The target is a PEP-CTERM protein-sorting domain-containing protein from Aquabacterium.

Target sequence: MKFALKSIVAATAFVAAGMASAASVTVPANTAYNGLSFSGAGSLSFSADLLGALDTGKVSVAGYGAATATVTKDSDGYYTQVSAAAPITALTIDSSTYNVMSAATSGGATQTAPVLKSVSSGGSLTVTDLNVDLANKKVYATIIGGNGVGTLNNFYLWDIGSITGATSVTGAGSFTTTMTGLSITSAGFNTFVQSLGLLNLGKSALSGVTDFGTITSTIVAKNVAVVPEPSTYALMALGLVGMGVVARRRK

Starting binder: DIEELIEIVEERKDEIEERSKSSSSSDDDDIDILEELIFILKRELKLDRHNPKLLEVILKEFLSQ

Here is the predicted structure of the unmutated complex.
């Protein structure tokens, strides 16, 4: 009971406001920006330590929303792979360098913990709609948690240890970025504990997970034609002609 | 040694199972957690991992049972 009170603190991550001070633009996936259109996907692969914690709690994993989960176990029933792949919904890029400042995806995964003495009193945790802040090395997510947590939007969940690969999208091509060493925030840890109903052993197992895994992002940029907007003067001219014709006919 | 610890936890589980022939569902919960501890210990043995922190946590939970 008392540790559940400590874990109610919602994350108040507004780091995106600091990034908004740069000359940045948010481009929805599959929309035109300066002759380019961006699409792609992000995949989160769970670390071996996290797989061990899932095994400890008999925690099951399923895909949520637009994401596809891959879950495999060996012949003895131990997790060997848990990953979720989700489509990119938007990029925030520096308008001059085309550095990728952040990427948003849709969908995620749901973890379900059964009642198991010393491990969990039962619960569920959905981590979905990630927003990866590459500029500040932070991962935000929407959390949907059981045990009274509810829905937490823009929740500051992980810090990124290392970023490798492509960091800008400066023309047509395929750009892959790898983010490793995902470490959970204190608010994230407490939220996971409450959502999954973790007790002493479950909480201890989760506390041993110092690296949650790897995010691999692939952005595909394509050349597209710029669609000109109708001229405001042409629309006003058509409106003036229309009003003139109507006015004459009334008399 | 992990193999020895597995045997000790299995013995404790067997003792509870024998007594549970006339007991409540709380013994079922005790059996479930001991089975999970065995499962995790066998995982550590199979993977030949040297994760002393996880083993320490398991030992603390076993001793508290």
């Amino acid at each position: 009971m008392k540790f559940a009170l400590k874990s109610i603190v919602a994350a108040t991550a507004f780091v995106a406001a600091g990034m908004a001070s740069a000359a940045s633009v948010t481009v929805p996936a599959n929309t035109a920006y300066n002759g380019l259109s961006f699409s792609g996907a992000g995949s989160l692969s769970f670390s071996a330590d996290l797989l061990g914690a899932l095994d400890t709690g008999k925690v099951s994993v399923a895909g949520y929303g637009a994401a596809t989960a891959t879950v495999t176990k060996d012949s003895d029933g131990y997790y060997t792979q848990v990953s979720a792949a989700a489509p990119i919904t938007a990029l925030t890029i520096d308008s001059s360098t085309y550095n990728v400042m952040s990427a948003a995806t849709s969908g995620g995964a749901t973890q379900t913990a059964p009642v198991l003495k010393s491990v969990s009193s039962g619960g569920s945790l959905t981590v979905t709609d990630l927003n990866v802040d590459l500029a500040n090395k932070k991962v935000y997510a929407t959390i949907i948690g059981g045990n009274g947590v509810g829905t937490l939007n823009n929740f500051y969940l992980w810090d990124i240890g290392s970023i490798t690969g492509a960091t800008s999208v400066t023309g047509a091509g395929s750009f892959t970025t790898t983010m490793t060493g995902l470490s959970i925030t204190s608010a994230g840890f407490n939220t996971f504990v409450q959502s999954l109903g973790l007790l002493n052993l479950g909480k201890s197992a989760l506390s041993g997970v110092t690296d949650f895994g790897t995010i691999t992002s692939t952005i595909v940029a394509k050349n597209v034609a710029v669609v000109p907007e109708p001229s405001t003067y042409a629309l006003m001219a058509l409106g003036l002609v229309g009003m003139g014709v109507v006015a004459r006919r009334r008399k | 040694d992990i193999e020895e610890l597995i045997e000790i936890v299995e013995e404790r589980k067997d003792e509870i199972e024998e007594r549970s022939k006339s007991s409540s569902s709380s013994d079922d919960d005790d059996i479930d957690i001991l089975e999970e501890l065995i499962f995790i210990l066998k995982r550590e043995l199979k993977l030949d991992r040297h994760n002393p922190k996880l083993l320490e946590v398991i030992l603390k939970e076993f001793l508290s049972q």

All structures and binding outcomes here are predictions, with no experimental measurements behind them.

## Candidate 1

Q: R49D replaces a binder loop arginine that forms a salt bridge with target D49. Is predicted binding stronger or weaker than for the template, the best design so far?

A: Neither; it is about equal, so the starting design remains the template. The aspartate finds no steady partner, suggesting that this salt bridge contributes little.

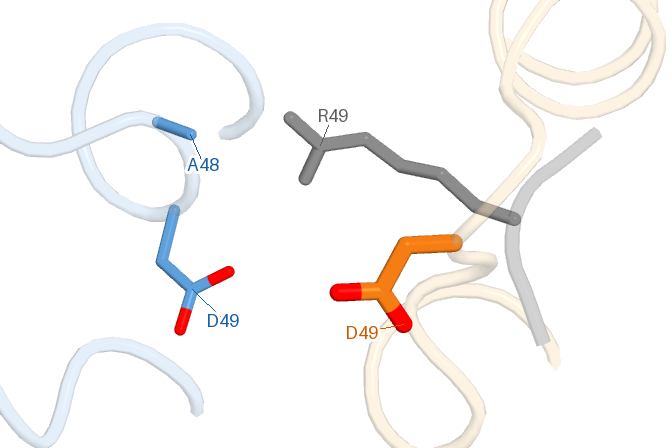
R49D beside target A48 and D49, with the old side chain gray, the new one orange and target residues blue. Throughout, dashed lines are the polar contacts of just the one model drawn; the text goes by what most predictions agree on, which may be fewer bonds.

## Candidate 2

Q: E36D/R43Q/K46H alters the binder's second helix. E36 rests against target T56, K58 and L116. R43 pairs with target D55, K46 pairs with D74 and D76, and both touch Y78. Should this combination be avoided?

A: Yes, predicted binding drops sharply, and the binder cannot be placed reliably. Removing two positive charges facing aspartates is a plausible cause, though no replacement is isolated.

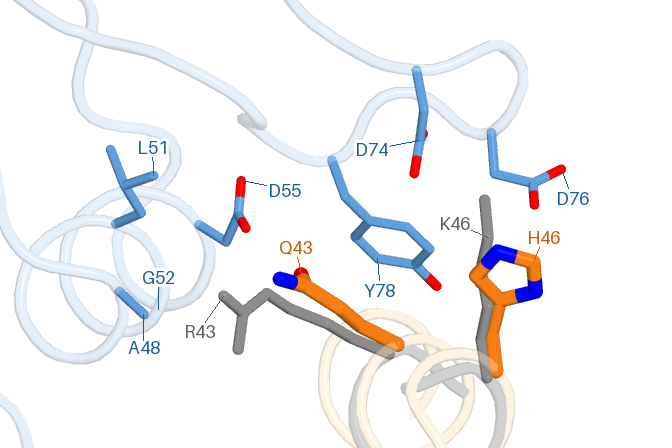
R43Q/K46H overlaid on the earlier pose, near target D55, D74, D76 and Y78.

## Candidate 3

Q: In the same helix, I33 touches target K117, E36 touches T56, K58 and L116, and F39 lies against D55, G77 and Y78. Claim: I33V/E36D/F39M improves on the template. Agree or disagree?

A: Disagree; it is predicted to bind worse, with no dependable docked structure. Shortening two side chains and removing a ring may leave too little packing, but their effects cannot be separated.

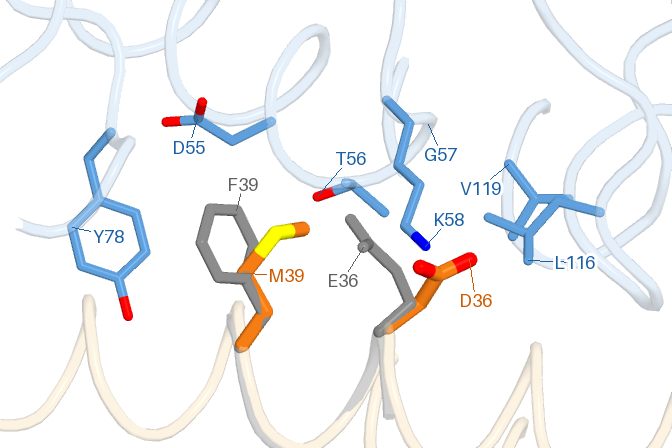
E36D/F39M overlaid on the earlier pose, near target D55, T56, K58 and Y78.

## Candidate 4

Q: L47F replaces a binder loop leucine that has no lasting contact with the target. Is modelled binding stronger or weaker?

A: Stronger, and this becomes the template. F47 packs against target Y78, probably because its broad ring reaches a surface that leucine misses.

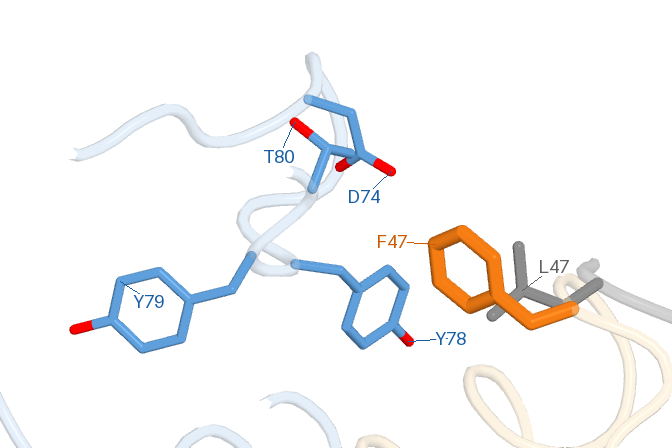
L47F near target D74, Y78, Y79 and T80.

## Candidate 5

Q: Binder E36 lies against target T56, K58 and L116. Should E36Y be avoided?

A: Not necessarily; it is predicted to be neutral and is not carried forward. Tyrosine keeps those neighbors, adds target V119 and hydrogen-bonds to the T56 backbone. The binder's third helix trades contacts, losing some with target S118, S204 and A205, which may offset the gain.

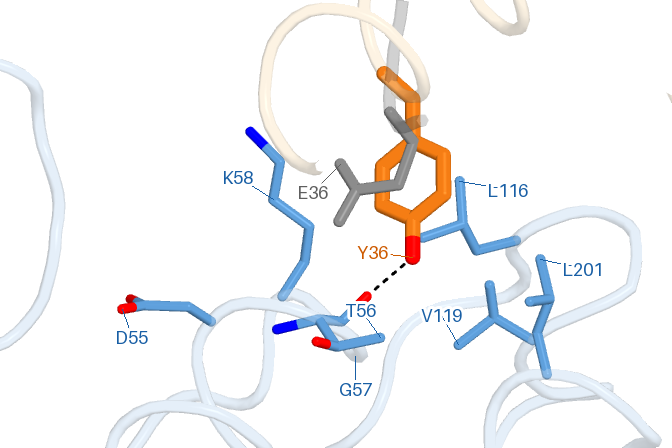
E36Y among target T56, K58, L116 and V119.

## Candidate 6

Q: Binder K46 forms salt bridges with target D74 and D76 and leans on Y78. Claim: K46L binds better than the template. Agree or disagree?

A: Disagree; computed binding is weaker, so lysine stays. Leucine still meets Y78 but loses both salt bridges, suggesting that packing cannot substitute for charge here.

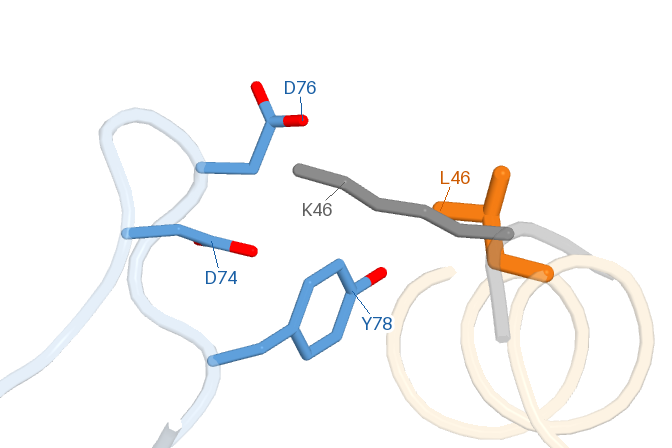
K46L beside target D74, D76 and Y78.

## Candidate 7

Q: K53, in the binder's third helix, touches and hydrogen-bonds to target S207. Is K53P predicted to make binding stronger or weaker?

A: Stronger, giving a new template. P53 sits against target G208, binder N51 gains a hydrogen bond to the A205 backbone, and binder L54 and F62 reach T56 and L201, respectively. Proline often suits the start of a helix, and its rigidity may help seat this segment.

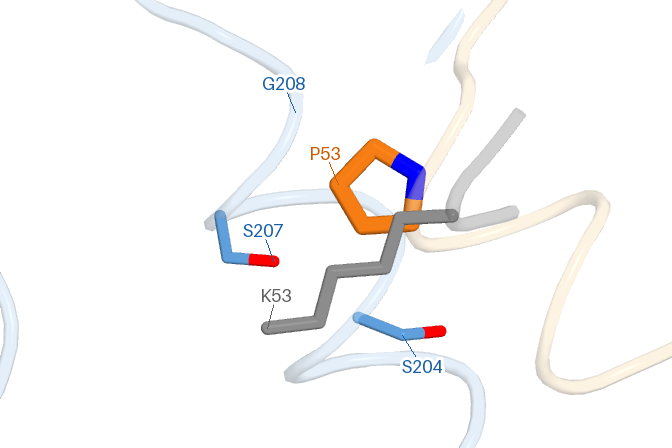
K53P near target S204, S207 and G208.

## Candidate 8

Q: Should K46N be avoided, given that it replaces the binder lysine touching target D74, D76 and Y78?

A: Yes, expected binding falls steeply. N46 holds no steady contact, and binder R43 loses its backbone hydrogen bond with Y78. Leucine gave up the charge; the short, neutral asparagine also gives up the packing, which may explain the larger drop.

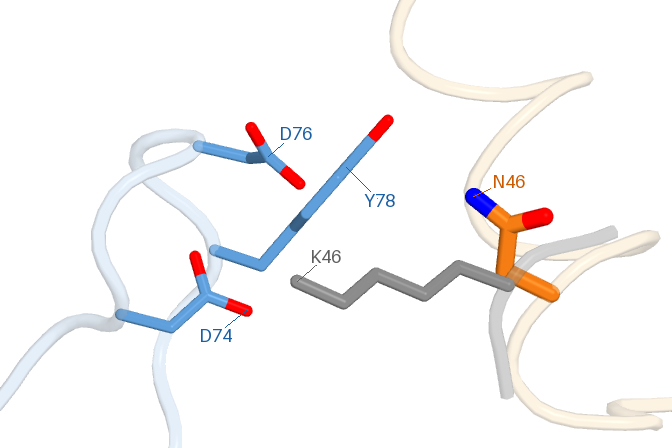
K46N beside target D74, D76 and Y78.

## Candidate 9

Q: V57, in the binder's third helix, packs against target L201 and S204. Claim: V57A is the better binder. Agree or disagree?

A: Disagree; the prediction is about equal, and the template stands. Alanine only grazes those residues, so valine's packing appears dispensable.

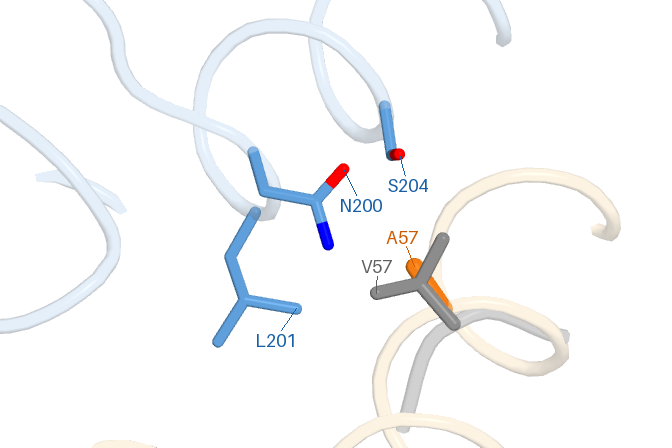
V57A near target N200, L201 and S204.

## Candidate 10

Q: Binder I33 touches target K117 and L201, F39 touches D55, G77 and Y78, F47 touches Y78, and L54 touches T56 and A205. Is predicted binding stronger or weaker with I33V/F39V/F47L/L54Y?

A: Much weaker, and the binder shifts position. V33 hardly reaches its partners, V39 retains only Y78, and L47 loses contact. Y54 lies against target D49, G52, A53, A205 and G208. Reduced packing and added bulk at 54 could both contribute, although only position 47 has been tested alone, favoring phenylalanine.

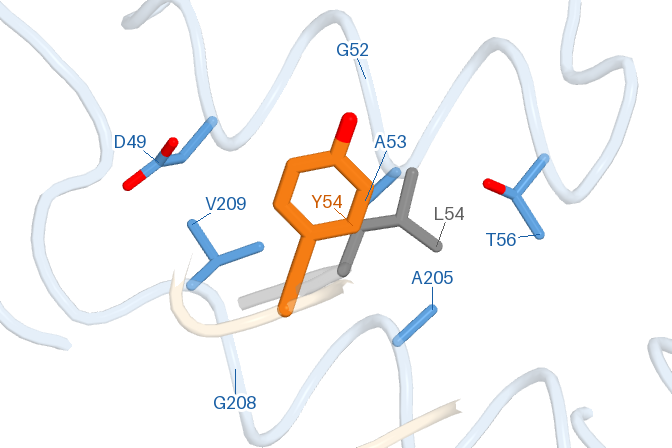
L54Y with the old binder overlaid on the new pose, near target D49, G52, T56, A205 and G208.

## Candidate 11

Q: K42, in the binder's second helix, just brushes target Y78. Should K42H be avoided?

A: Not necessarily; it is neutral in the prediction and is not kept. Histidine makes equally little contact, consistent with a peripheral position.

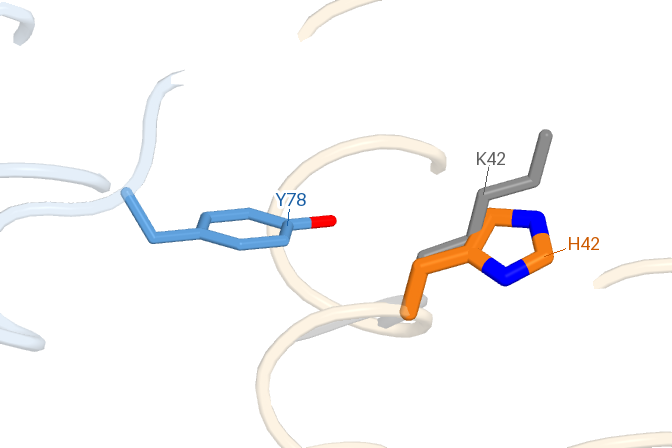
K42H near target Y78.

## Candidate 12

Q: D32, in the binder's second helix, grazes target L116, while L59 and K60 in the third make no steady contact. Claim: D32E/L59A/K60E outperforms the template. Agree or disagree?

A: Agree, it is predicted to bind better, and all three are carried forward. The longer E32 forms a salt bridge with target K58 and packs against L116; A59 and E60 stay off the interface. Extra reach is a plausible explanation, but D32E is not tested alone.

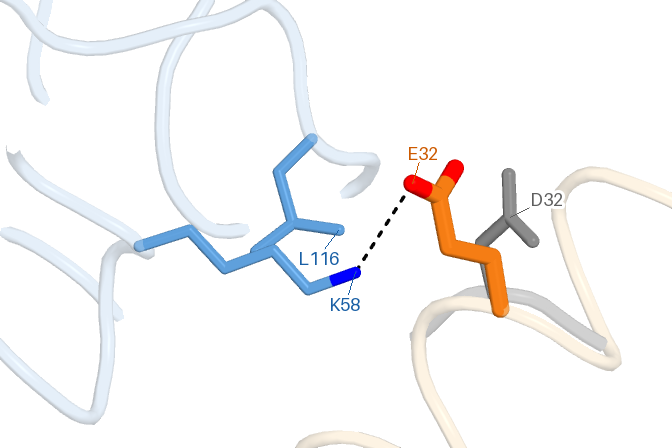
D32E beside target K58 and L116.

## Candidate 13

Q: Binder F39 lies against target D55, G77 and Y78, with a backbone hydrogen bond to Y78. Does F39D make computed binding stronger or weaker?

A: Weaker, so it is dropped. D39 scarcely touches Y78, and binder D30 loses its salt bridge with target K117. The likely costs are lost ring packing and a negative charge near target D55 and D76.

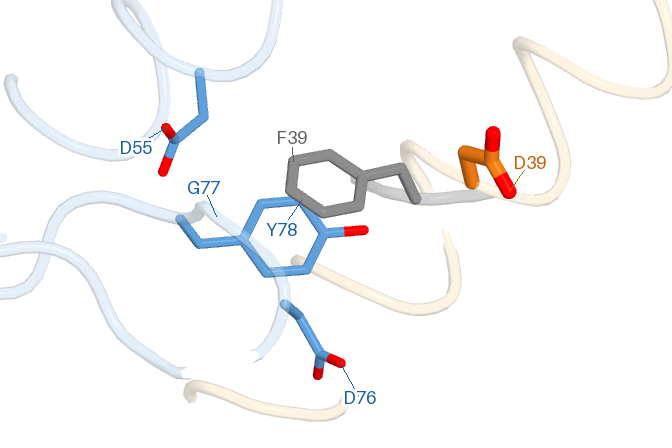
F39D near target D55, D76, G77 and Y78.

## Candidate 14

Q: Binder F39 touches target D55, G77 and Y78, and V57 touches L201. Binder D14, in the first helix, and E61, in the third, lack steady contacts. Should D14A/F39Y/V57A/E61L be avoided?

A: No, it boosts predicted binding and becomes the template. Y39 packs against target K58 and Y78, A57 and L61 make only glancing contacts, and A14 makes none. Binder D29 now pairs with target K117, and E36 hydrogen-bonds to its backbone. Keeping a ring at 39 while contacts rearrange may help, but no single replacement can be credited; V57A alone was neutral earlier.

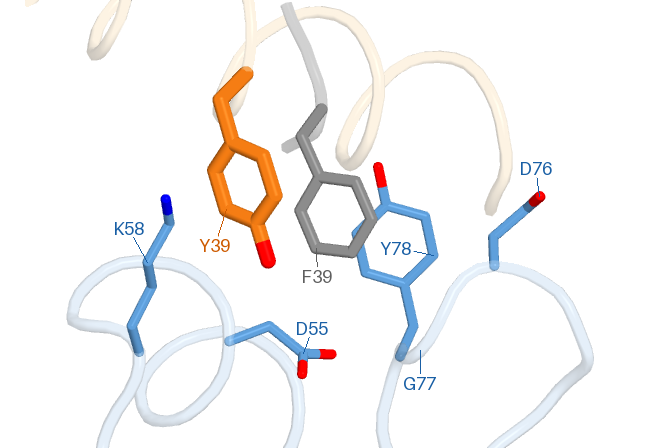
F39Y near target D55, K58 and Y78.

## Candidate 15

Q: Binder E32 now pairs with target K117, R49 pairs with D49, and L54 packs against T56, L201 and A205. Claim: E32Y/R49K/L54V beats the template. Agree or disagree?

A: Disagree; it is predicted to bind far worse and is discarded. Y32 touches target L116 and K49 touches D49, neither forming a salt bridge. V54 keeps only A205, and binder E36 loses its hydrogen bonds to S118. Since R49D was neutral earlier, positions 32 and 54 are the likelier causes, though neither is isolated.

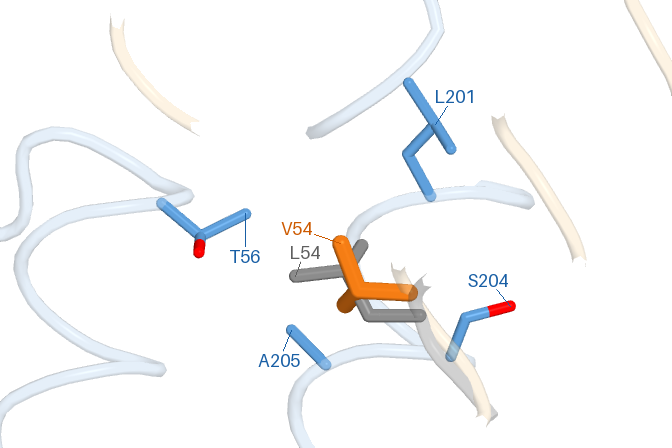
L54V near target T56, L201, S204 and A205.

## What the predictions favor

The best design is candidate 14, predicted to bind far better than the start. It carries D14A/D32E/F39Y/L47F/K53P/V57A/L59A/K60E/E61L.

Final binder: DIEELIEIVEERKAEIEERSKSSSSSDDDDIEILEELIYILKRELKFDRHNPPLLEAIAELFLSQ

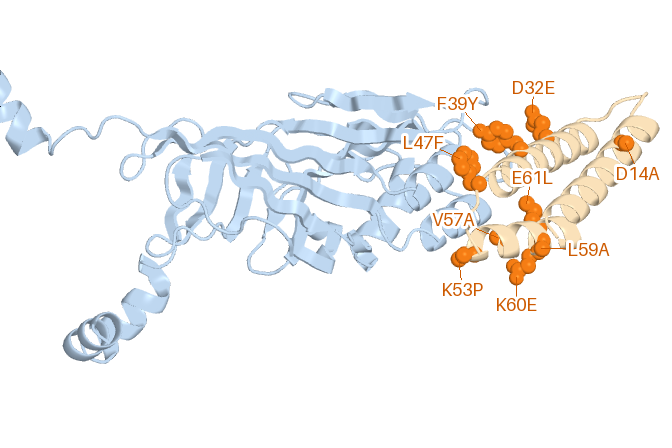
The final complex, with the target pale blue, the binder pale orange and side chains changed from the start as orange spheres.

The binder's second helix carries most of the interface. The predictions favor aromatic rings at binder 39 and 47 against target Y78, and lysine at 46 facing D74 and D76. The best design also keeps binder R43 paired with target D55, and places acidic D29 and E32, along with I33 and E36, around target K117, though their individual value is less certain.

In the third helix, the predictions favor proline at binder 53 against target G208 and, more tentatively, leucine at 54 among T56, L201 and A205. Binder positions 42, 49 and 57 tolerate the replacements tried there singly, as does 36 with tyrosine.

Avoid neutral side chains at 46 and aspartate at 39. Shortening 33 or 36, removing the charge at 43 and resizing 54 also warrant caution, although these are tested only in combinations, all predicted to bind worse.